Fitting a nanobody to the helices of a bacterial HEPN protein

A methionine sat near the middle of this site on a bacterial HEPN domain-containing protein, with a glutamate next door and tyrosines and lysines farther out. The binder was a nanobody, and both chains are numbered sequentially here, without an antibody numbering scheme.

Target sequence: MDEKIRYWVDIAEYDLATAEAMLKAERYLYVGFMCHQAIEKILKAHYQLMKGKMPPKTHNILFLLKETALFDSLSGQQKAFMEMLLPMNIETRYPEYRDRLFKSLDREKCSKILHETREMHAWIKEKLKEKQDVMQAQPKMS

Starting nanobody: QVQLQESGGGLVQAGGSLRLSCAASGNILDLIFMGWYRQAPGKEREFVAAISLFGRTKYADSVKGRFTISRDNAKNTVYLQMNSLKPEDTAVYYCASILFGYWGQGTQVTVSS

Structure prediction before any mutation:
């Protein structure tokens, strides 16, 4: 490894911890934003592993899910959750929709969003580890 | 709290069509992933169709090709167009806000042979 992959994994973990801190501080906009950032970064770790190069400058987590071959493994409910997170990035192309989403956030919604984000992050991290194990298990170059 | 009100159920002959409507109120988060479930007498409630705010759809295998889910975001309304109805489609149909677990009261659909 994969110092670059470890960098993305570590930053994603930091973003999750920050989302938890923002929930406790009742800063609900930042809960949504940090949840998006955590998913983006763990997907970029997966991208770096699969492609062997730096991920593109993008905030599009649906694109990253497709490029990492993870999208079709998601349930319909998980796909909808990802669609909900997509505009929560501050630099989104959907500012009116994002603003409506942010105005809808409260403690109960953010608690559920953080929970689902942790589950999704754990699942992606497990897929990353499985892929690393497969690639490391190949014995020697021919 | 989201409120979901179904309408459009009724009695229809096999091979016929019905269009169900679900008028929804609540936060936009409650409306992100909407769908329809159904429950026949003596059976468990089962998934029928779902639609995201951005138009992505999913259908149960038993209704693919016959049912179409759609939504009008300006009216906060979700529709289920049911074509080629069969007696097996007889059930109470429930509108659902899926990500956050809210249900409507249900509307009866009865398909006669």

Every structure and binding outcome here was computed, not measured. In the starting model, the nanobody's CDR1 loop lay against the target's Met84 and Leu101, CDR2 met Glu83 and Tyr97, and CDR3 reached from Gln77 to Lys112. Each trial made one or two mutations in the template, the best nanobody so far.

The first trial, p.Ile28Val in CDR1, was predicted to bind more weakly. Ile28 had rested against the target's Tyr97, Arg100 and Leu101. Valine is one carbon shorter and may have fitted less snugly, but the variant could not be placed reliably enough to tell.

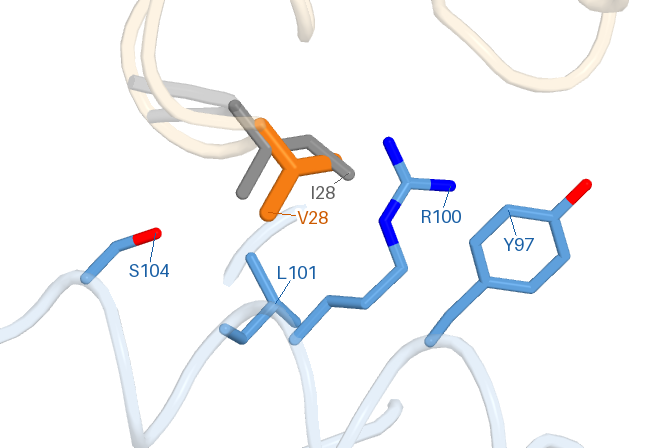
The p.Ile28Val mutation near Tyr97, Arg100 and Leu101, with the old side chain gray, the new one orange and target residues blue. Here and below, any dashes link polar atoms that lie close in one sampled model; a bond that most other predictions lack is treated as absent in the text.

With p.Ile32Phe + p.Arg56Asn, predicted binding improved, and the pair entered the template. In CDR1, Ile32 had touched only the target's Met84, whereas the broader phenylalanine also reached Glu83 and Leu101. In CDR2, Asn56 replaced a salt bridge to Glu83 with a hydrogen bond and gave up contacts with Gly76 and Lys79. The nanobody's Phe54 also gained Tyr94. Neither mutation could be credited separately.

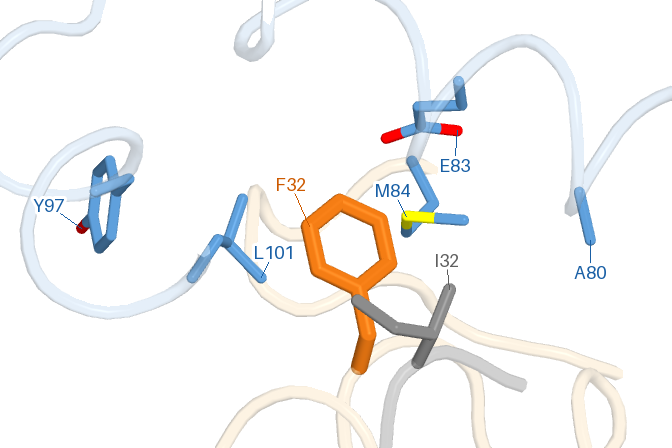
The p.Ile32Phe mutation beside the target's Glu83, Met84 and Leu101.

Next, p.Ser52Asn + p.Leu99Tyr was expected to reduce affinity. In CDR3, Tyr99 left the target's Ala80, kept Phe81 and Met84, and added Lys112 and Glu116. In CDR2, however, Asn52 only grazed Glu83, to which serine had hydrogen-bonded, and the nanobody's Phe54 and Asn56 lost Glu83 too. Those losses may have outweighed the added reach.

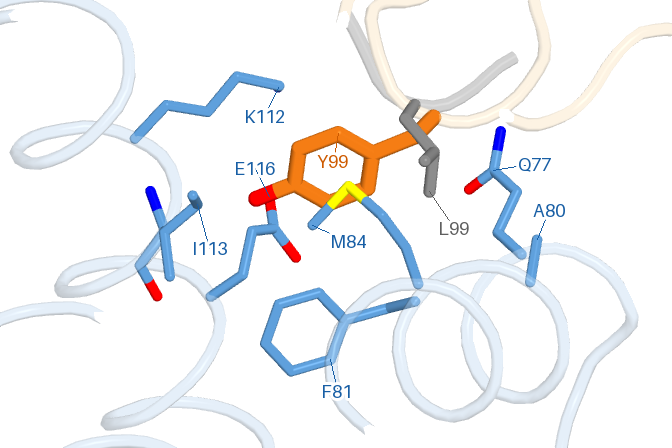
The p.Leu99Tyr mutation among the target's Phe81, Met84, Lys112 and Glu116.

When p.Ile28Val was tried on the newer template, predicted binding was essentially unchanged, and the template stayed. Val28 kept the target's Tyr97 and Arg100, lost Leu101 and made a backbone hydrogen bond to Ser104. The cost of this shortening apparently depended on the surrounding residues.

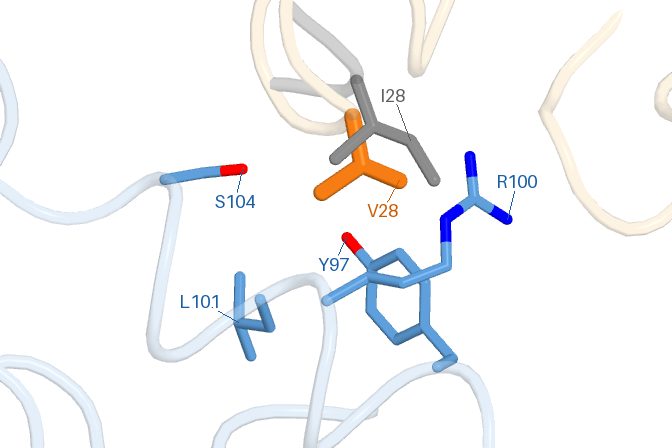
The p.Ile28Val mutation with the target's Tyr97, Arg100, Leu101 and Ser104.

The modelled interaction got much weaker with p.Ile28Glu + p.Leu29Ser. Leu29 had nestled among the target's Met84, Leu101, Ser104, Leu105 and Lys109, and the variant had no dependable binding position. Putting two polar side chains against this largely greasy patch probably removed important packing.

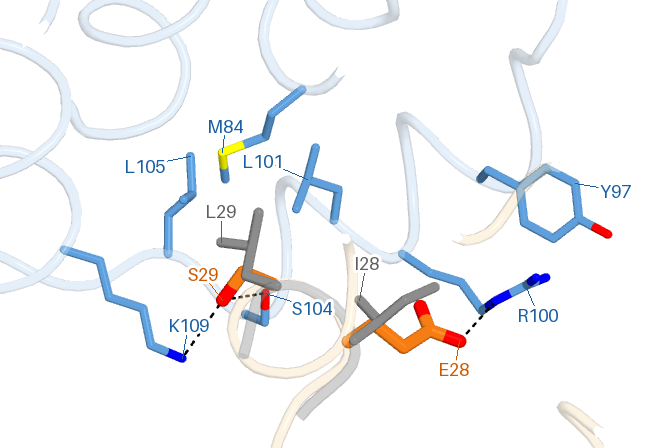
The p.Ile28Glu + p.Leu29Ser pair near the target's Met84, Tyr97, Leu101 and Leu105.

At the same positions, p.Ile28Thr + p.Leu29Phe also had a strongly negative predicted effect. The docking was again uncertain. Threonine may have been too polar beside the target's Leu101, or phenylalanine too bulky for the space leucine had filled.

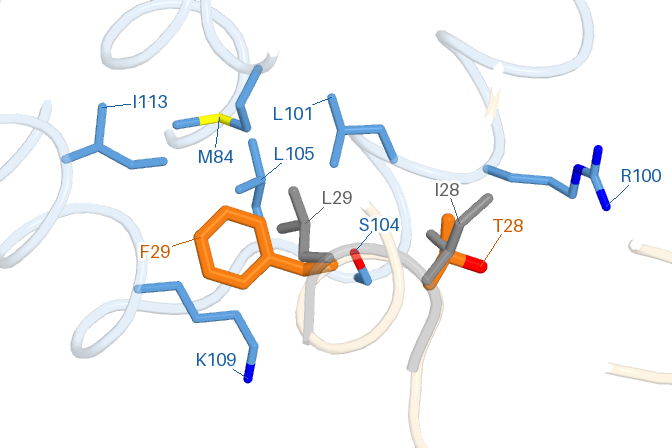
The p.Ile28Thr + p.Leu29Phe pair near the target's Met84, Leu101 and Leu105.

In CDR2, p.Asn56Lys reduced predicted binding. A lysine might seem a natural partner for the target's Glu83, but it merely brushed that residue and Leu62. Asparagine's hydrogen bond vanished, as did the one from the nanobody's Ser52, suggesting that well-placed donors mattered more than opposite charge.

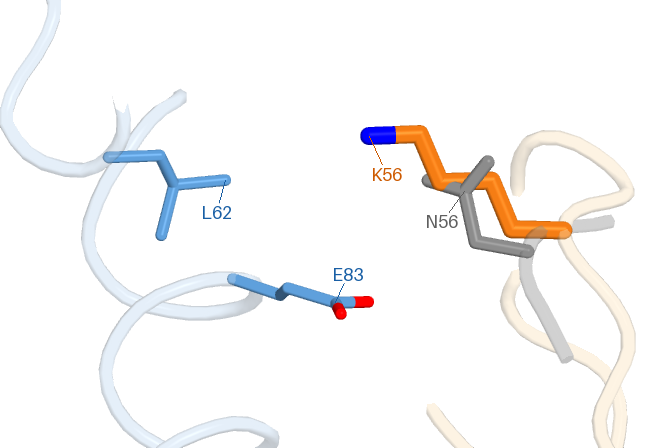
The p.Asn56Lys mutation with the target's Leu62 and Glu83.

The p.Phe33Trp + p.Ser52Asp variant was predicted to bind far more weakly. Phe33, in CDR1, had lain on the target's Ala80 and Glu83. No trustworthy complex emerged, but aspartate would have swapped a hydrogen bond donor for a charge that repels Glu83, and tryptophan may have added crowding.

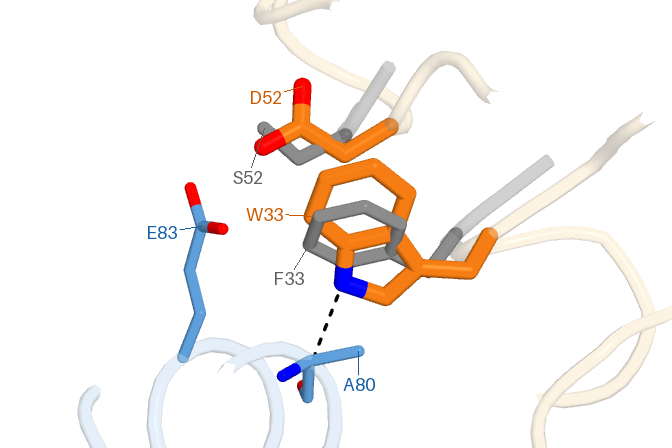
The p.Phe33Trp + p.Ser52Asp pair by the target's Ala80 and Glu83.

Predicted binding also fell sharply with p.Asp30Tyr + p.Phe33Ile. Asp30, in CDR1, had formed a salt bridge with the target's Lys109, which neutral tyrosine cannot reproduce. That was a plausible cause, although the orientation was unresolved and the isoleucine could have contributed.

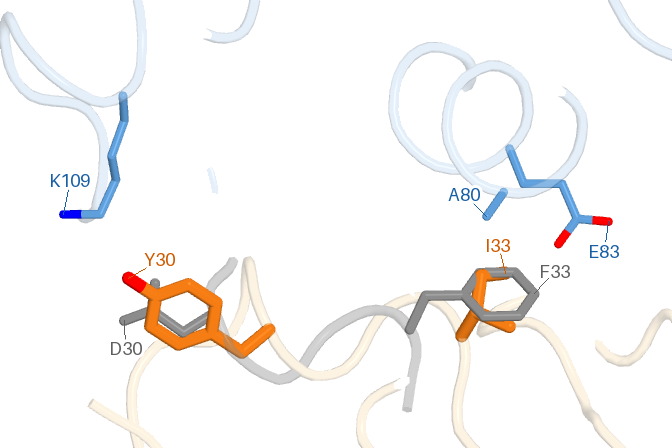
The p.Asp30Tyr + p.Phe33Ile pair with the target's Ala80, Glu83 and Lys109.

The combination p.Ile28Val + p.Phe100Trp was expected to enhance affinity and became the template. Val28 held the target's Arg100 and Leu101 but not Tyr97. In CDR3, Trp100 kept phenylalanine's contacts with Lys109 and Lys112 and added Ile113. Because valine alone had been neutral on the same template, the larger ring was the likelier source of the gain.

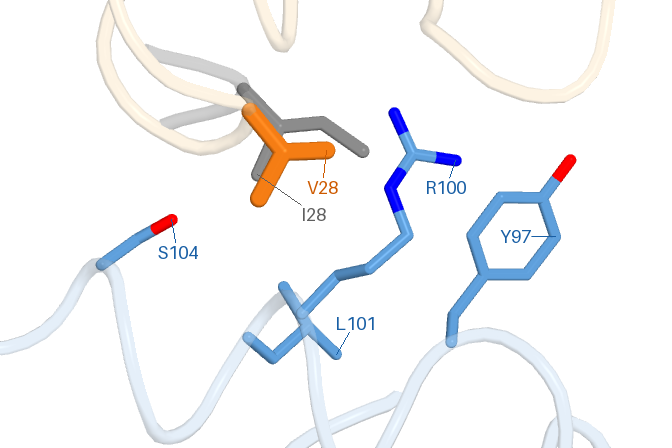
The p.Ile28Val mutation next to the target's Tyr97, Arg100 and Leu101.

For p.Ser52Thr + p.Leu99Gln, the predicted effect was strongly negative. Thr52 touched the target's Glu83 without serine's hydrogen bond. Gln99 lost Ala80 and only skimmed Phe81 and Met84, nonpolar partners that offer an amide little. Either loss could have driven the drop.

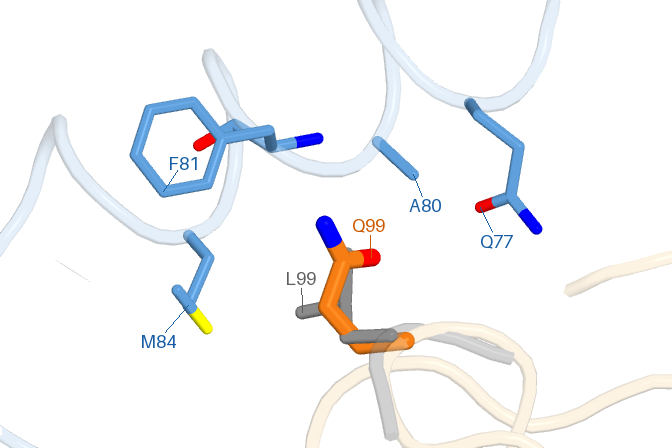
The p.Leu99Gln mutation facing the target's Ala80, Phe81 and Met84.

With p.Leu53Phe + p.Ile98Pro, the modelled interaction got weaker. Phe53, in CDR2, kept the target's Tyr97 and added Arg100. In CDR3, Ile98 had made a backbone hydrogen bond to Gln77, while proline, which lacks a backbone NH, made no lasting contact. The bond from the nanobody's Ser52 to Glu83 also disappeared, so lost hydrogen bonds may explain the result.

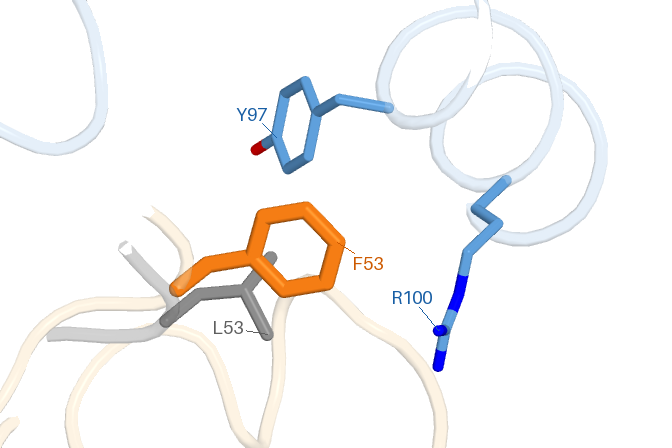
The p.Leu53Phe mutation beside the target's Tyr97 and Arg100.

The p.Phe33Thr + p.Phe54Leu variant was predicted to bind more tightly and was carried forward. Thr33 kept the target's Ala80 and let go of Glu83. In CDR2, Leu54 stayed on Tyr94 and Tyr97 while trading Pro87 for Glu83. These modest shifts did not clearly explain the gain.

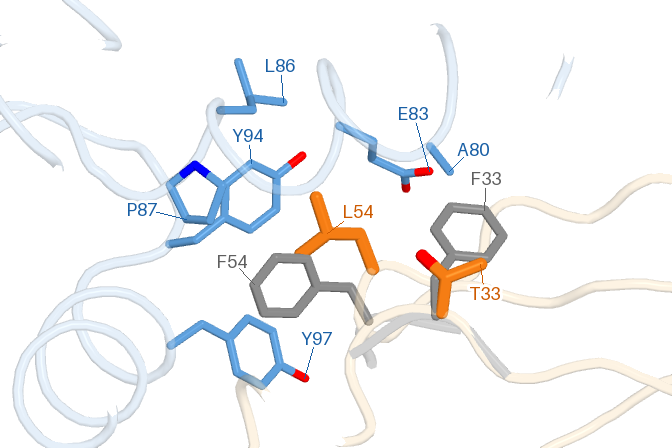
The p.Phe33Thr + p.Phe54Leu pair among the target's Ala80, Glu83, Tyr94 and Tyr97.

After p.Leu31Phe + p.Leu99Ile, predicted binding stayed about level, and neither mutation was kept. Position 31 in CDR1 had no consistent target contact with either side chain. Ile99 covered the target's Ala80, Phe81 and Met84, as the equally sized leucine had, and an added backbone hydrogen bond to Gln77 brought no net benefit.

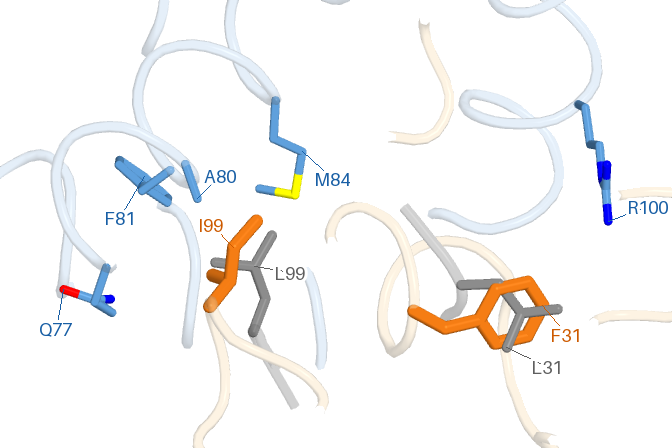
The p.Leu31Phe + p.Leu99Ile pair, with the target's Gln77, Ala80, Phe81 and Met84.

The pair p.Leu29Pro + p.Ser52Thr was expected to reduce affinity greatly. The model settled on no convincing arrangement. Proline probably could not fill leucine's place by the target's Met84 and Leu105 and may have bent CDR1, while Thr52 had already appeared in a variant lacking the bond to Glu83.

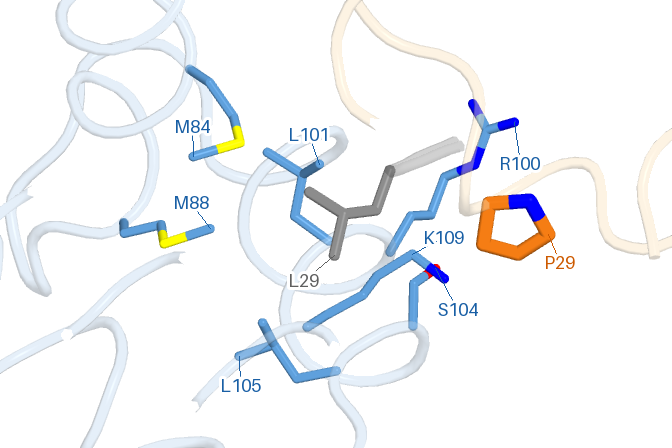
The p.Leu29Pro mutation, laid onto the earlier design's pose, near the target's Met84, Leu101 and Leu105.

On its own, p.Leu99Trp made the modelled interaction stronger and joined the template. Trp99 gave up the target's Ala80, retained Phe81 and Met84, and extended to Lys112, Ile113 and Glu116, with a backbone hydrogen bond to Gln77. Its broad ring seemed well suited to spanning the two helices. Tyrosine had reached similarly, but alongside a change at Ser52.

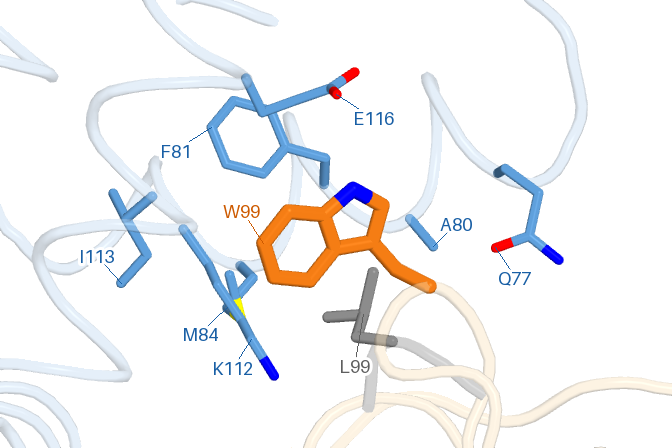
The p.Leu99Trp mutation among the target's Phe81, Met84, Lys112, Ile113 and Glu116.

Predicted binding was greatly reduced by p.Leu29Phe + p.Phe32Leu. Both original residues had touched the target's Met84 and Leu101, and Phe32 also covered Glu83 and Pro87. Exchanging them preserved composition but left no credible docking, suggesting that shape mattered as well as hydrophobicity.

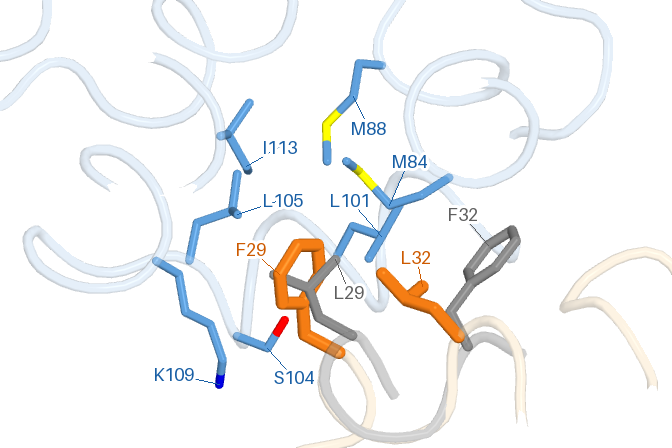
The p.Leu29Phe + p.Phe32Leu pair near the target's Met84, Leu101 and Leu105.

The best design overall carried p.Ile28Val + p.Ile32Phe + p.Phe33Thr + p.Phe54Leu + p.Arg56Asn + p.Leu99Trp + p.Phe100Trp. It was predicted to bind far more tightly than the start, with a confidently modelled interface.

Final nanobody: QVQLQESGGGLVQAGGSLRLSCAASGNVLDLFTMGWYRQAPGKEREFVAAISLLGNTKYADSVKGRFTISRDNAKNTVYLQMNSLKPEDTAVYYCASIWWGYWGQGTQVTVSS

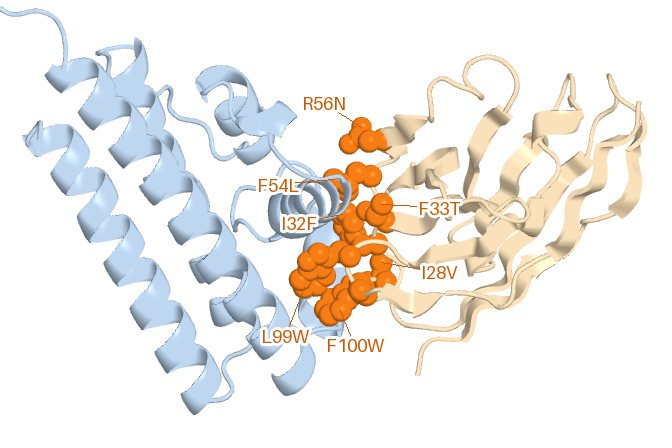
The final complex, with the target pale blue, the nanobody pale orange and side chains that differ from the start as orange spheres.

The predictions favored surrounding the target's Met84 with well-fitted hydrophobic side chains: the nanobody's Leu29 and Phe32 toward Leu101, and Trp99 and Trp100 toward Lys112. Smaller residues sufficed elsewhere, with Val28 on Leu101, Thr33 on Ala80 and Leu54 on the two tyrosines. The favored polar partners were short, neutral donors for the target's Glu83, namely Ser52 and Asn56, and an acid, Asp30, for its Lys109.

The predictions disfavored lysine at nanobody position 56 and every variant that replaced Leu29, Asp30 or Ser52 or introduced Pro98 or Gln99. Apart from the lysine, those changes all came in pairs, so their individual costs remained uncertain.